The target is quinolinate synthase A (NadA) from Deinococcus.

Target sequence: MAQTTQRPSRFIPGEVRAVQGDQTQTVPCVRLADLPGAALHRMLDHAGWALTHERSGLAIRALLPTERVGRRLMRRLAGHNFDREQAEIIRDEQLTADVLGHASQLTGEQLYAHNPDGTWTLTF

Starting nanobody, numbered sequentially along the chain: EVQLLESGGGEVQPGGSLRLSCAASGFTFSDYYMSWYRQAPGKQREWVSTIFPSGRTFYAESVKGRFTISRDNAKNTLYLQMSSLRAEDTAVYYCAKHHKLFSRKREDHFDYWGQGTLVTVKP

Predicted starting complex, target first:
């Protein structure tokens, strides 16, 4: 049993397996103790950061523009449990709304541009 | 080729109503969370409302009771019915397609935004 009665907000360095496209690699990450099952790391095949579901290696949210934004997202999501199967997470509507809402609010400081070819570019 | 095209913006008196539409193409519309956001001049983009694939809806506190989000999956169209409009609702309104959790597809890691439609509530 941990001796502290507080919920520490310290980020803990570690490693996580990440799946992006056809590649799977173990990469450096940070975790929060009160956000089990999720890890923040630099993306494998794009500029940016991803919050990854540890069990599956698949992204909860990718294309976070900076590590700082990613860490803020983790703090906003603290208390949710990602150490579950994907299907359980998807059925948790409050968790899903929180991911979408907080990620959109935090990345609202980063302008997204719609390209003439219909794709999107982060504008930072 | 995701495309989102907003329409229905315009000038309106305080207390008036407008209905915004967003025509969507290039993806299976019914599978995705869809939202409205707005941006007033000189301010950060603000979340307005989200509708889930299930039809569940969520609203920012500032618009609850005045705005209604809906979708027509047969027409690939997202709507925002706005009523009791106020000066602070003046903004460019954007339709958004959210990223999808746990997808292997690179396209599903992106949020997509339309070009926006301007709503002006006269002082």
């Amino acid at each position: 049993m941990a001796q502290t009665t507080q919920r520490p907000s310290r980020f803990i360095p570690g490693e996580v397996r990440a799946v992006q496209g056809d590649q799977t690699q173990t990469v450096p990450c940070v975790r929060l103790a009160d956000l089990p099952g999720a890890a923040l790391h630099r993306m494998l095949d794009h500029a940016g950061w991803a919050l990854t579901h540890e069990r599956s290696g698949l992204a909860i949210r990718a294309l976070l523009p900076t590590e700082r934004v990613g860490r803020r997202l983790m703090r906003r999501l603290a208390g949710h449990n990602f150490d579950r199967e994907q299907a359980e997470i998807i059925r948790d509507e409050q968790l899903t709304a929180d991911v979408l809402g907080h990620a959109s609010q935090l990345t609202g400081e980063q302008l997204y541009a719609h390209n003439p070819d219909g794709t999107w570019t982060l504008t930072f | 080729e995701v495309q989102l095209l907003e329409s229905g913006g315009g000038e309106v008196q305080p207390g008036g109503s407008l209905r915004l539409s967003c025509a969507a193409s290039g993806f299976t519309f019914s599978d995705y969370y869809m939202s409205w956001y707005r941006q007033a001049p000189g301010k950060q983009r603000e979340w307005v409302s989200t509708i889930f694939p299930s039809g569940r809806t969520f609203y920012a506190e500032s618009v609850k009771g005045r705005f209604t989000i809906s979708r027509d999956n047969a027409k690939n169209t997202l709507y925002l019915q706005m009523s009791s409009l106020r000066a602070e609702d003046t903004a460019v309104y954007y339709c958004a397609k959210h990223h999808k959790l746990f997808s292997r597809k690179r396209e599903d890691h992106f949020d997509y935004w339309g070009q926006g439609t301007l709503v002006t509530v006269k002082p």

The structures and binding effects described here may be plausible, but all are computed, not measured.

In the starting binder, Ser54 grazes target Glu93 and Arg106 forms a salt bridge with target Asp45. What does S54F+R106Q do?

It ranks worse, so the start remains the reference, the best design so far. Phe54 finds no stable partner, and Gln106 hydrogen-bonds to target Asp45. Losing the charge pair may matter, as may the unused aromatic bulk.

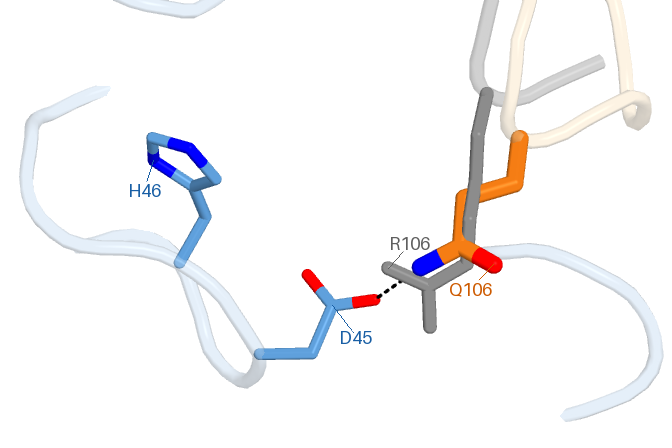
R106Q is shown with the old side chain in gray, the new one in orange, and target Asp45 and His46 in blue. Throughout, dashed lines are the polar contacts of just the one model drawn; the text counts only contacts that most of the models share.

In the binder's CDR3 loop, His99 hydrogen-bonds to target Arg61 and the Ile60 backbone, while Phe110 rests on target Leu63. How does H99E+F110V fare?

The variant is predicted to bind far worse. It cannot be placed reliably on the target, so no contacts are available to explain why.

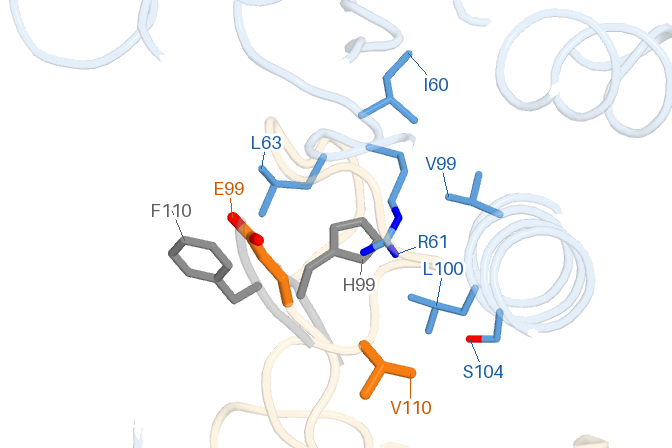
H99E+F110V is overlaid on the reference pose near target Ile60, Arg61 and Leu63.

What about H109E+F110P, where binder His109 lies against target Ala62 and Phe110 against target Leu63?

This trial ranks far worse, again without a dependable binding geometry. Proline might distort the loop, but its effect cannot be separated from that of the new charge.

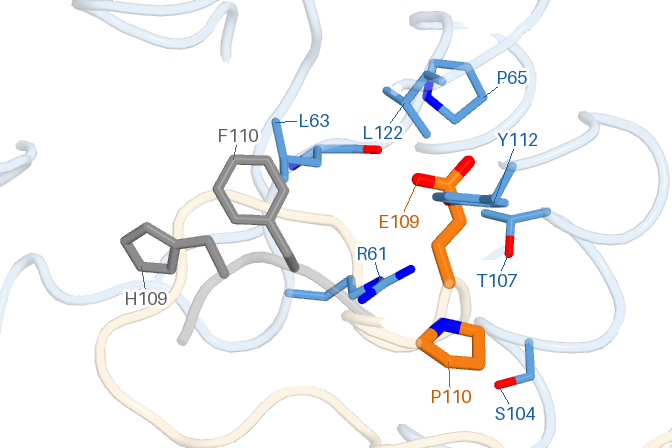
H109E+F110P is overlaid on the reference pose near target Arg61, Leu63 and Pro65.

R106V+F110R replaces the binder residues that pair with target Asp45 and lean on target Leu63. How does the modelled interface respond?

It improves, and this variant becomes the reference. Val106 nestles among target Gln20, Met43, His46 and Leu63, while Arg110 keeps the Leu63 contact. A compact nonpolar side chain may gain more from this patch than the salt bridge offers, though neither mutation is tested alone.

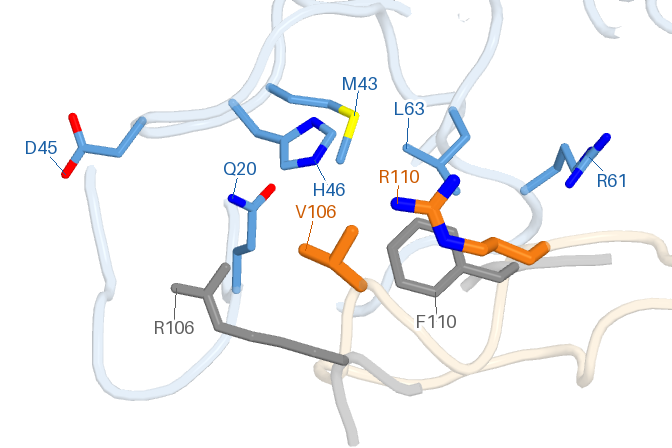
R106V+F110R is shown with target Gln20, Met43, Asp45, His46 and Leu63.

Binder Phe58, in CDR2, covers target Glu93, Gln94 and Ala97, and Val106 occupies the patch around target Met43. What follows from F58P+V106I?

The pair is expected to reduce affinity. Ile106 reaches the same residues as valine, but Pro58 makes no lasting contact, so losing the ring against the target helix is a likely cause.

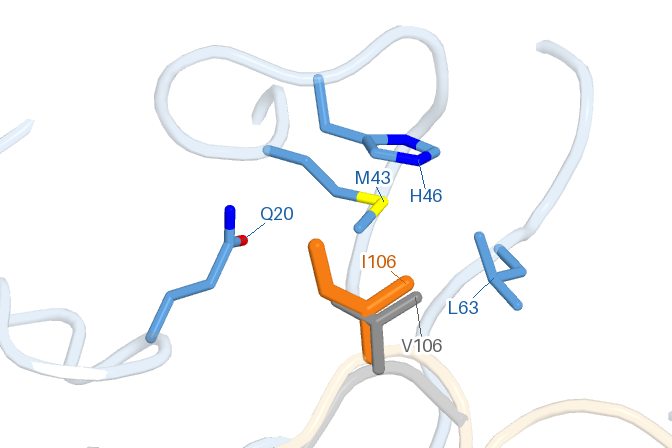
V106I appears among target Gln20, Met43, His46 and Leu63.

Binder Tyr33, in CDR1, touches target Thr96 and Leu100, while binder Leu101 touches Thr96 and Val99 on the same helix. Where does Y33I+L101V rank?

It ranks worse than the reference. Ile33 retains only target Leu100, and Val101 shifts to target Ile60. The smaller side chains probably cover the helix less well.

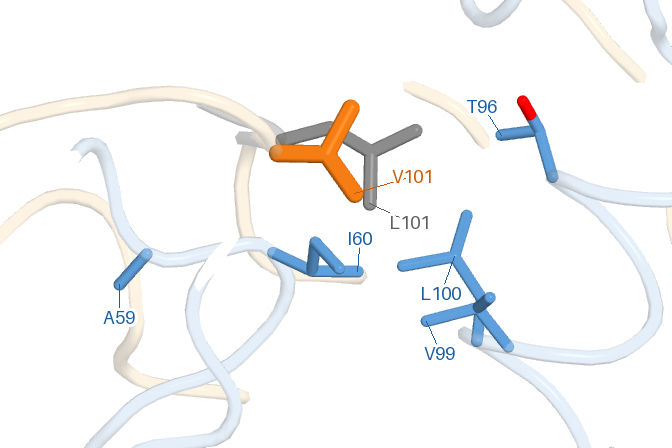
L101V is shown beside target Ile60, Thr96 and Val99.

Binder Phe52 sits on target Glu93, Thr96 and Ala97, and Arg104 lies along target Val19 to Gly21, hydrogen-bonding to the Gly21 backbone. What is the effect of F52A+R104Q?

The design is predicted to bind far better, and both mutations are carried forward. Ala52 hardly reaches the target, and Gln104 moves to target Leu58. Binder Ser54 gains a hydrogen bond to target Glu93, and binder His98 gains one to the target's Leu100 backbone. Removing bulk may let these other residues settle against the helix, though either mutation could be responsible.

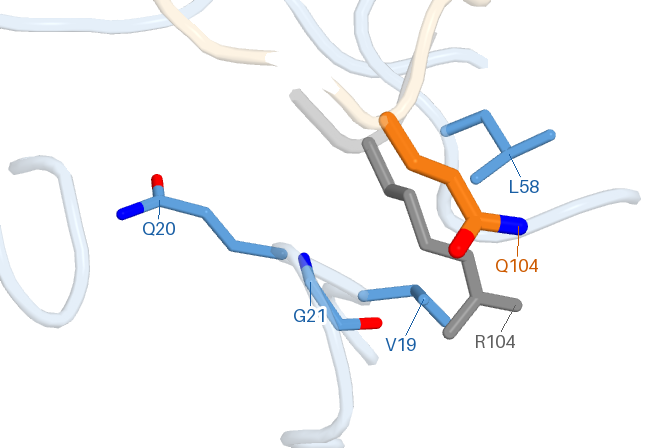
R104Q is shown with target Val19, Gln20, Gly21 and Leu58.

With binder Ser54 now bonded to target Glu93, and Arg110 against target Leu63, what does S54R+R110N change?

The ranking hardly moves, and the reference stays. Arg54 has no steady partner and Asn110 only brushes target Leu63, suggesting that neither original contact is essential.

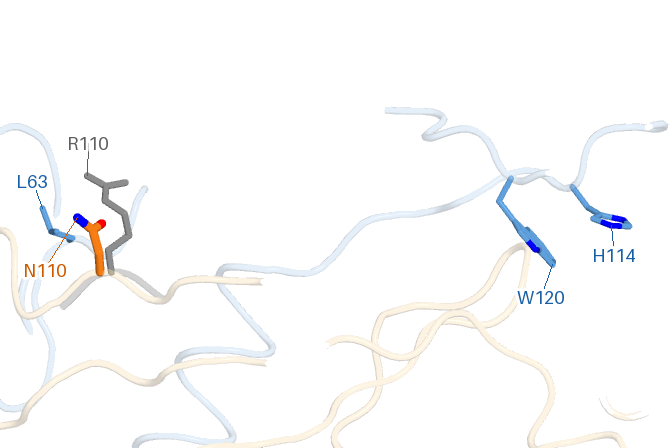
R110N appears near target Leu63, His114 and Trp120.

Binder His98 hydrogen-bonds to target Ser104 and the Leu100 backbone. What happens when S54N+H98I replaces it along with the serine bonded to target Glu93?

The modelled interface deteriorates sharply. Asn54 loses contact, and Ile98, whose side chain cannot hydrogen-bond, only skims the helix. Since the previous trial tolerates losing Ser54, the histidine is probably the greater loss.

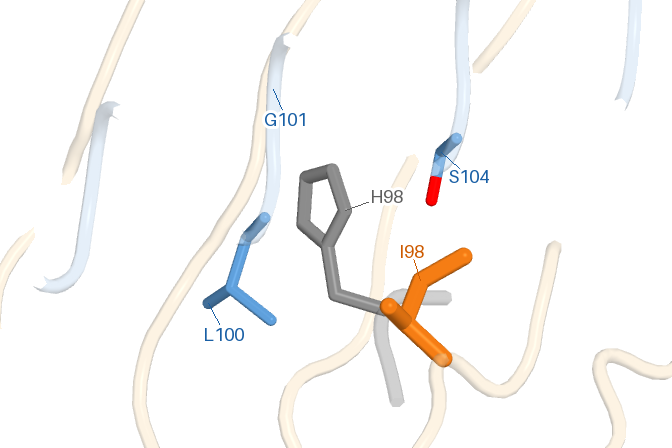
H98I is shown against target Leu100, Gly101 and Ser104.

Binder Phe102 sits in a pocket of target His53, Leu58, Gln86, Ile89 and Ile90. How does H98Y+F102W, which enlarges both this ring and the hydrogen-bonding His98, compare?

It ranks far worse. Tyr98 touches target Leu100 and Ser104 without bonding to them, while Trp102 trades target Leu58 for Ile60 and Phe82. Added surface apparently cannot replace the histidine's hydrogen bonds, and tryptophan may also crowd the pocket.

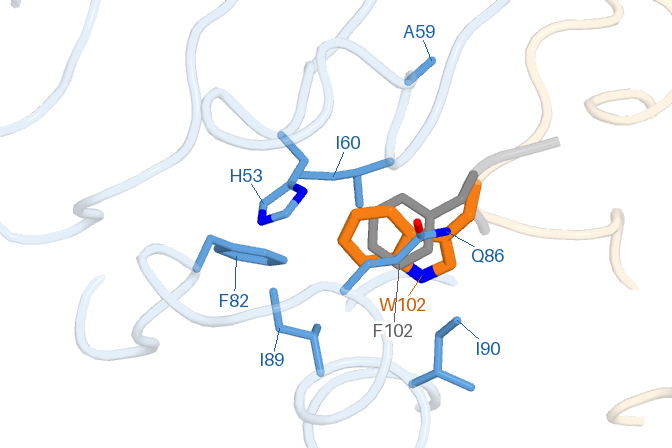
F102W appears among target His53, Ile60, Phe82, Gln86, Ile89 and Ile90.

What if F102M+R110L replaces the same pocket phenylalanine and the binder arginine resting on target Leu63?

Predicted binding is worse, even though Leu110 adds contacts with target Tyr112 and Trp120. Met102 reaches target Ile60 but loses Leu58, Ile89 and its backbone bond to Ala59. A flexible chain may fill this pocket less well than a flat ring.

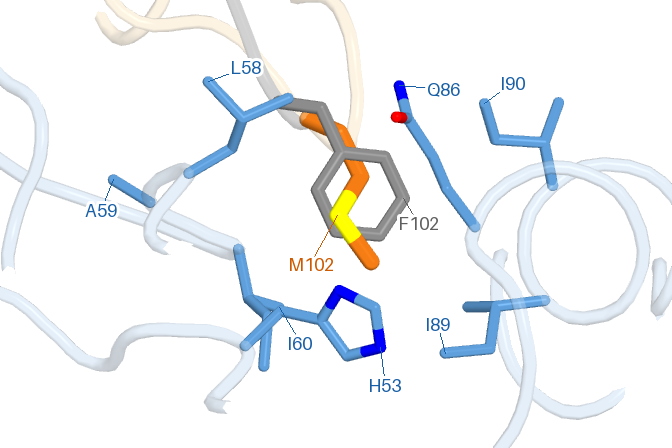
F102M is shown with target His53, Leu58, Ile60, Ile89 and Ile90.

Binder His99 hydrogen-bonds to target Ile60 and Arg61, whereas Ser103 only grazes target Ala59. What comes of H99G+S103E?

These mutations are expected to enhance affinity, and both enter the reference. Neither new residue makes much contact, but binder Leu101 now also reaches target Ile60 and Val99. Glycine may let the loop seat differently, although the direct contacts do not explain the gain and Glu103 may contribute.

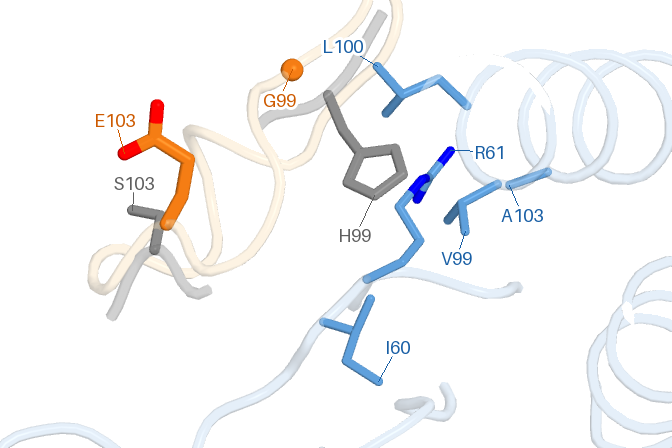
H99G+S103E is shown near target Ile60, Arg61, Val99 and Leu100.

Binder Val106 contacts target Met43, His46 and Leu63. Binder His109 lies along target Ala59 and Arg61 to Leu63, hydrogen-bonding to the Ala62 backbone. How does V106I+H109L perform?

The modelled interface deteriorates. Ile106 loses target Met43, and Leu109 keeps only target Ala59 and Ala62, without the hydrogen bond. Histidine's polar ring may suit this loop better, but isoleucine could share the cost, since both trials containing it rank worse.

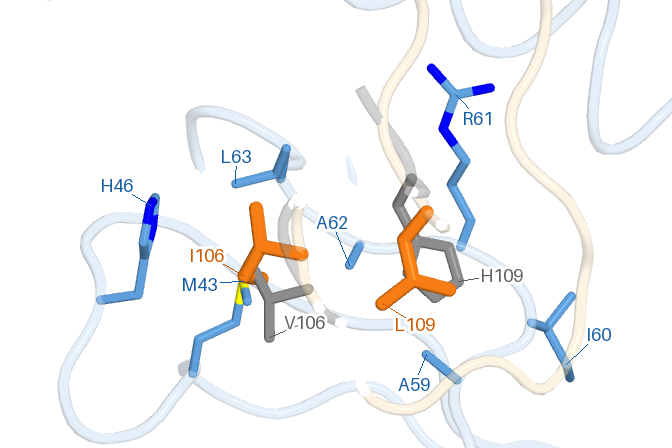
V106I+H109L appears with target Met43, His46, Arg61, Ala62 and Leu63.

Binder Lys100 scarcely meets target Ile60, while Asp111 forms a salt bridge with target Arg61 and a hydrogen bond with target Ser104. Does K100T+D111T shift the ranking?

It stays about level, and the reference is kept. Thr100 remains marginal, and Thr111 hydrogen-bonds to both of aspartate's partners, so a neutral polar group seems sufficient here.

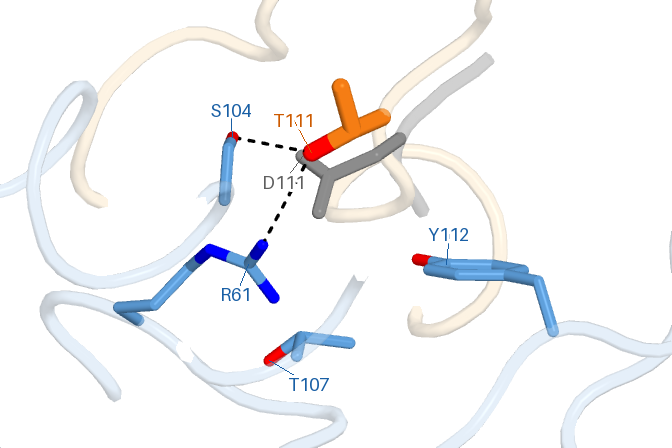
D111T is shown beside target Arg61 and Ser104.

Binder Phe58 covers target Glu93, Gln94 and Ala97, and Leu101 fits among target Ile60, Thr96, Val99 and Leu100. What is predicted for F58R+L101Y?

A large drop in affinity is expected. Arg58 gains a salt bridge to target Asp98 and Tyr101 a hydrogen bond to target Thr96, yet binder Phe102 loses its packing and backbone bond with target Ile60. The bulkier tyrosine may push its neighbor out of position.

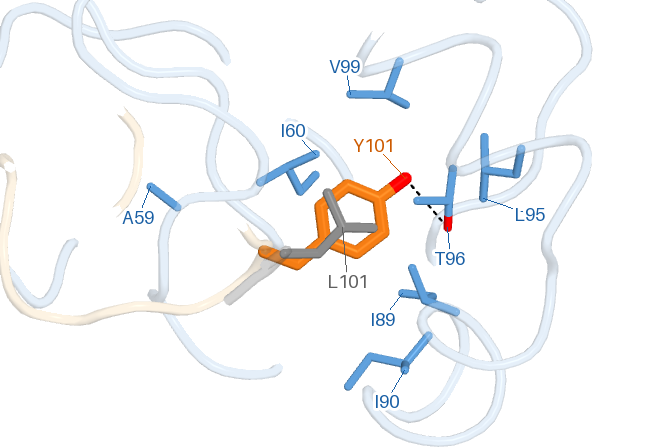
L101Y appears among target Ile60, Ile89, Thr96 and Val99.

A52Y+L101Y combines the same leucine replacement with a mutation at binder Ala52, which just brushes target Glu93. How does this pairing rank?

It ranks far worse. Tyr52 meets target Thr96, Tyr101 repeats its contacts, and binder Tyr33 loses target Ala97. The shared mutation points to a poor fit for tyrosine at 101, though restoring a ring at 52 may also hurt.

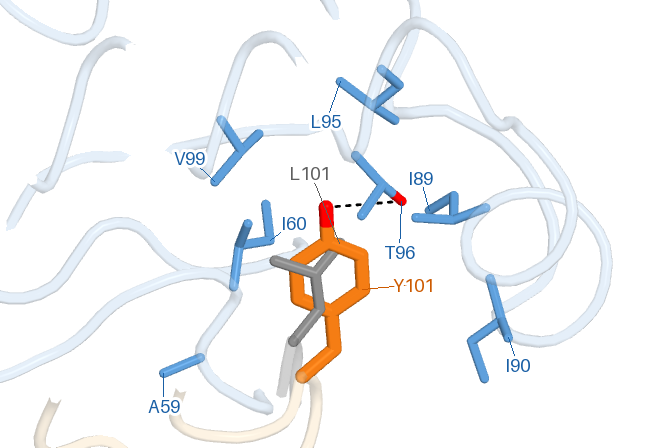
L101Y is shown with target Ile60, Leu95, Thr96 and Val99.

Binder Gly99 lies barely within reach of target Leu100, and Phe58 spans target Glu93, Gln94 and Ala97. What does F58H+G99I bring?

Predicted binding is essentially unchanged, so neither mutation is kept. His58 touches target Ala97 and hydrogen-bonds to Gln94, while Ile99 meets target Arg61 and Leu100. Another ring seems acceptable at 58, and glycine does not appear essential at 99.

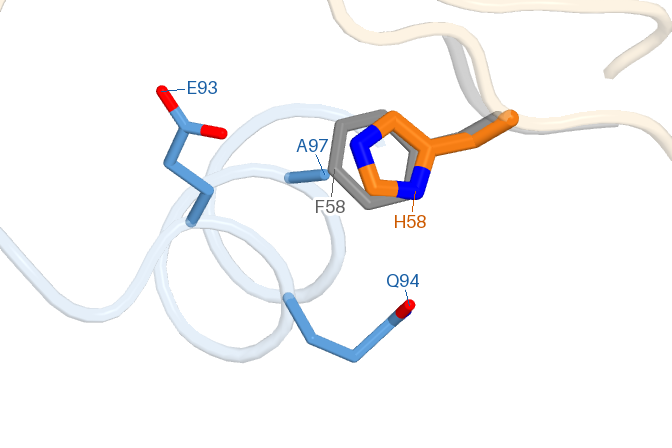
F58H is shown against target Glu93, Gln94 and Ala97.

Binder Leu101 bridges target Ile60 and the helix around Val99, while Phe102 fills its pocket and makes backbone bonds to target Ala59 and Ile60. What results from L101M+F102D?

The variant ranks worse. Met101 exchanges target Ile60 and Leu100 for Ile89, and Asp102 keeps only target Gln86, Ile90 and the Ala59 bond. A short, charged side chain probably suits this largely nonpolar pocket poorly.

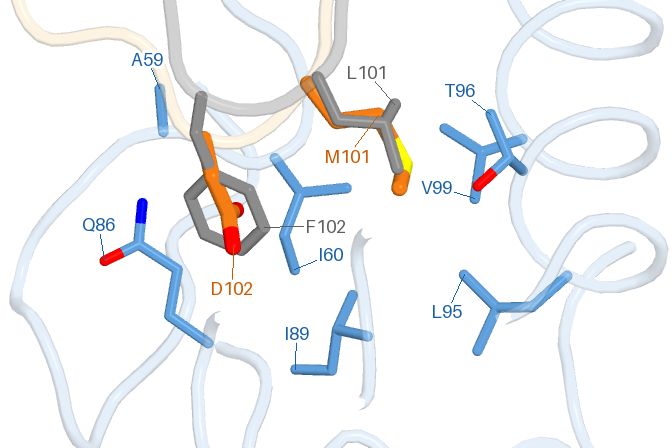
L101M+F102D appears with target Ala59, Ile60, Gln86, Ile89 and Val99.

The best design overall carries F52A+H99G+S103E+R104Q+R106V+F110R. It ranks far better than the start, and its interface is modelled with confidence.

Final sequence: EVQLLESGGGEVQPGGSLRLSCAASGFTFSDYYMSWYRQAPGKQREWVSTIAPSGRTFYAESVKGRFTISRDNAKNTLYLQMSSLRAEDTAVYYCAKHGKLFEQKVEDHRDYWGQGTLVTVKP

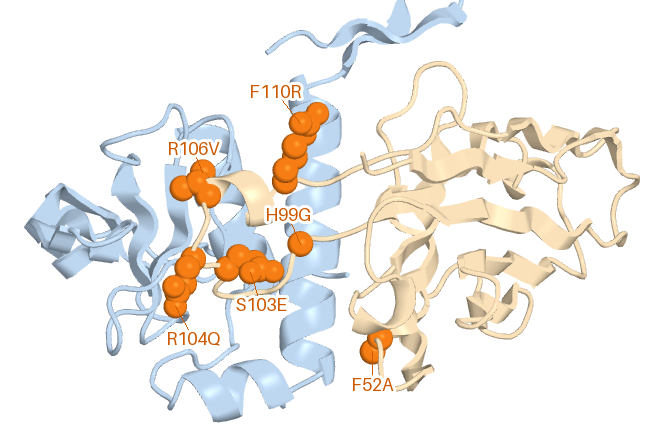
The final complex is shown with the target in pale blue, the binder in pale orange and the side chains that differ from the start as orange spheres.

The predictions favor a binder whose CDR3 grips both the target's helical surface from Gln86 to Gln105 and its loop from Leu58 to Leu63. Because the mutations come in pairs, the preference at each position is an inference. At the core, the binder does best with phenylalanine at 102 for the pocket, leucine at 101 between loop and helix, and histidine at 98 for hydrogen bonds to target Leu100 and Ser104. A small nonpolar valine at 106 suits the patch around target Met43, and histidine at 109 suits the backbone of target Ala62.

Around this core, the favored binder keeps Tyr33 and a ring at 58 against the helix, a small residue at 52, and a polar group at 111 for target Arg61. Its untested Arg56 pairs with target Glu93, and framework residues such as Tyr37 and Trp47 meet target Gln105. Binder positions 54, 99, 100 and 110 accept some variation, though the pairs containing Glu99, Val110 or Pro110 rank far worse. The predictions argue against tyrosine at 101, replacing Phe102, and giving up the hydrogen bonds of His98, even when the variant adds contacts elsewhere.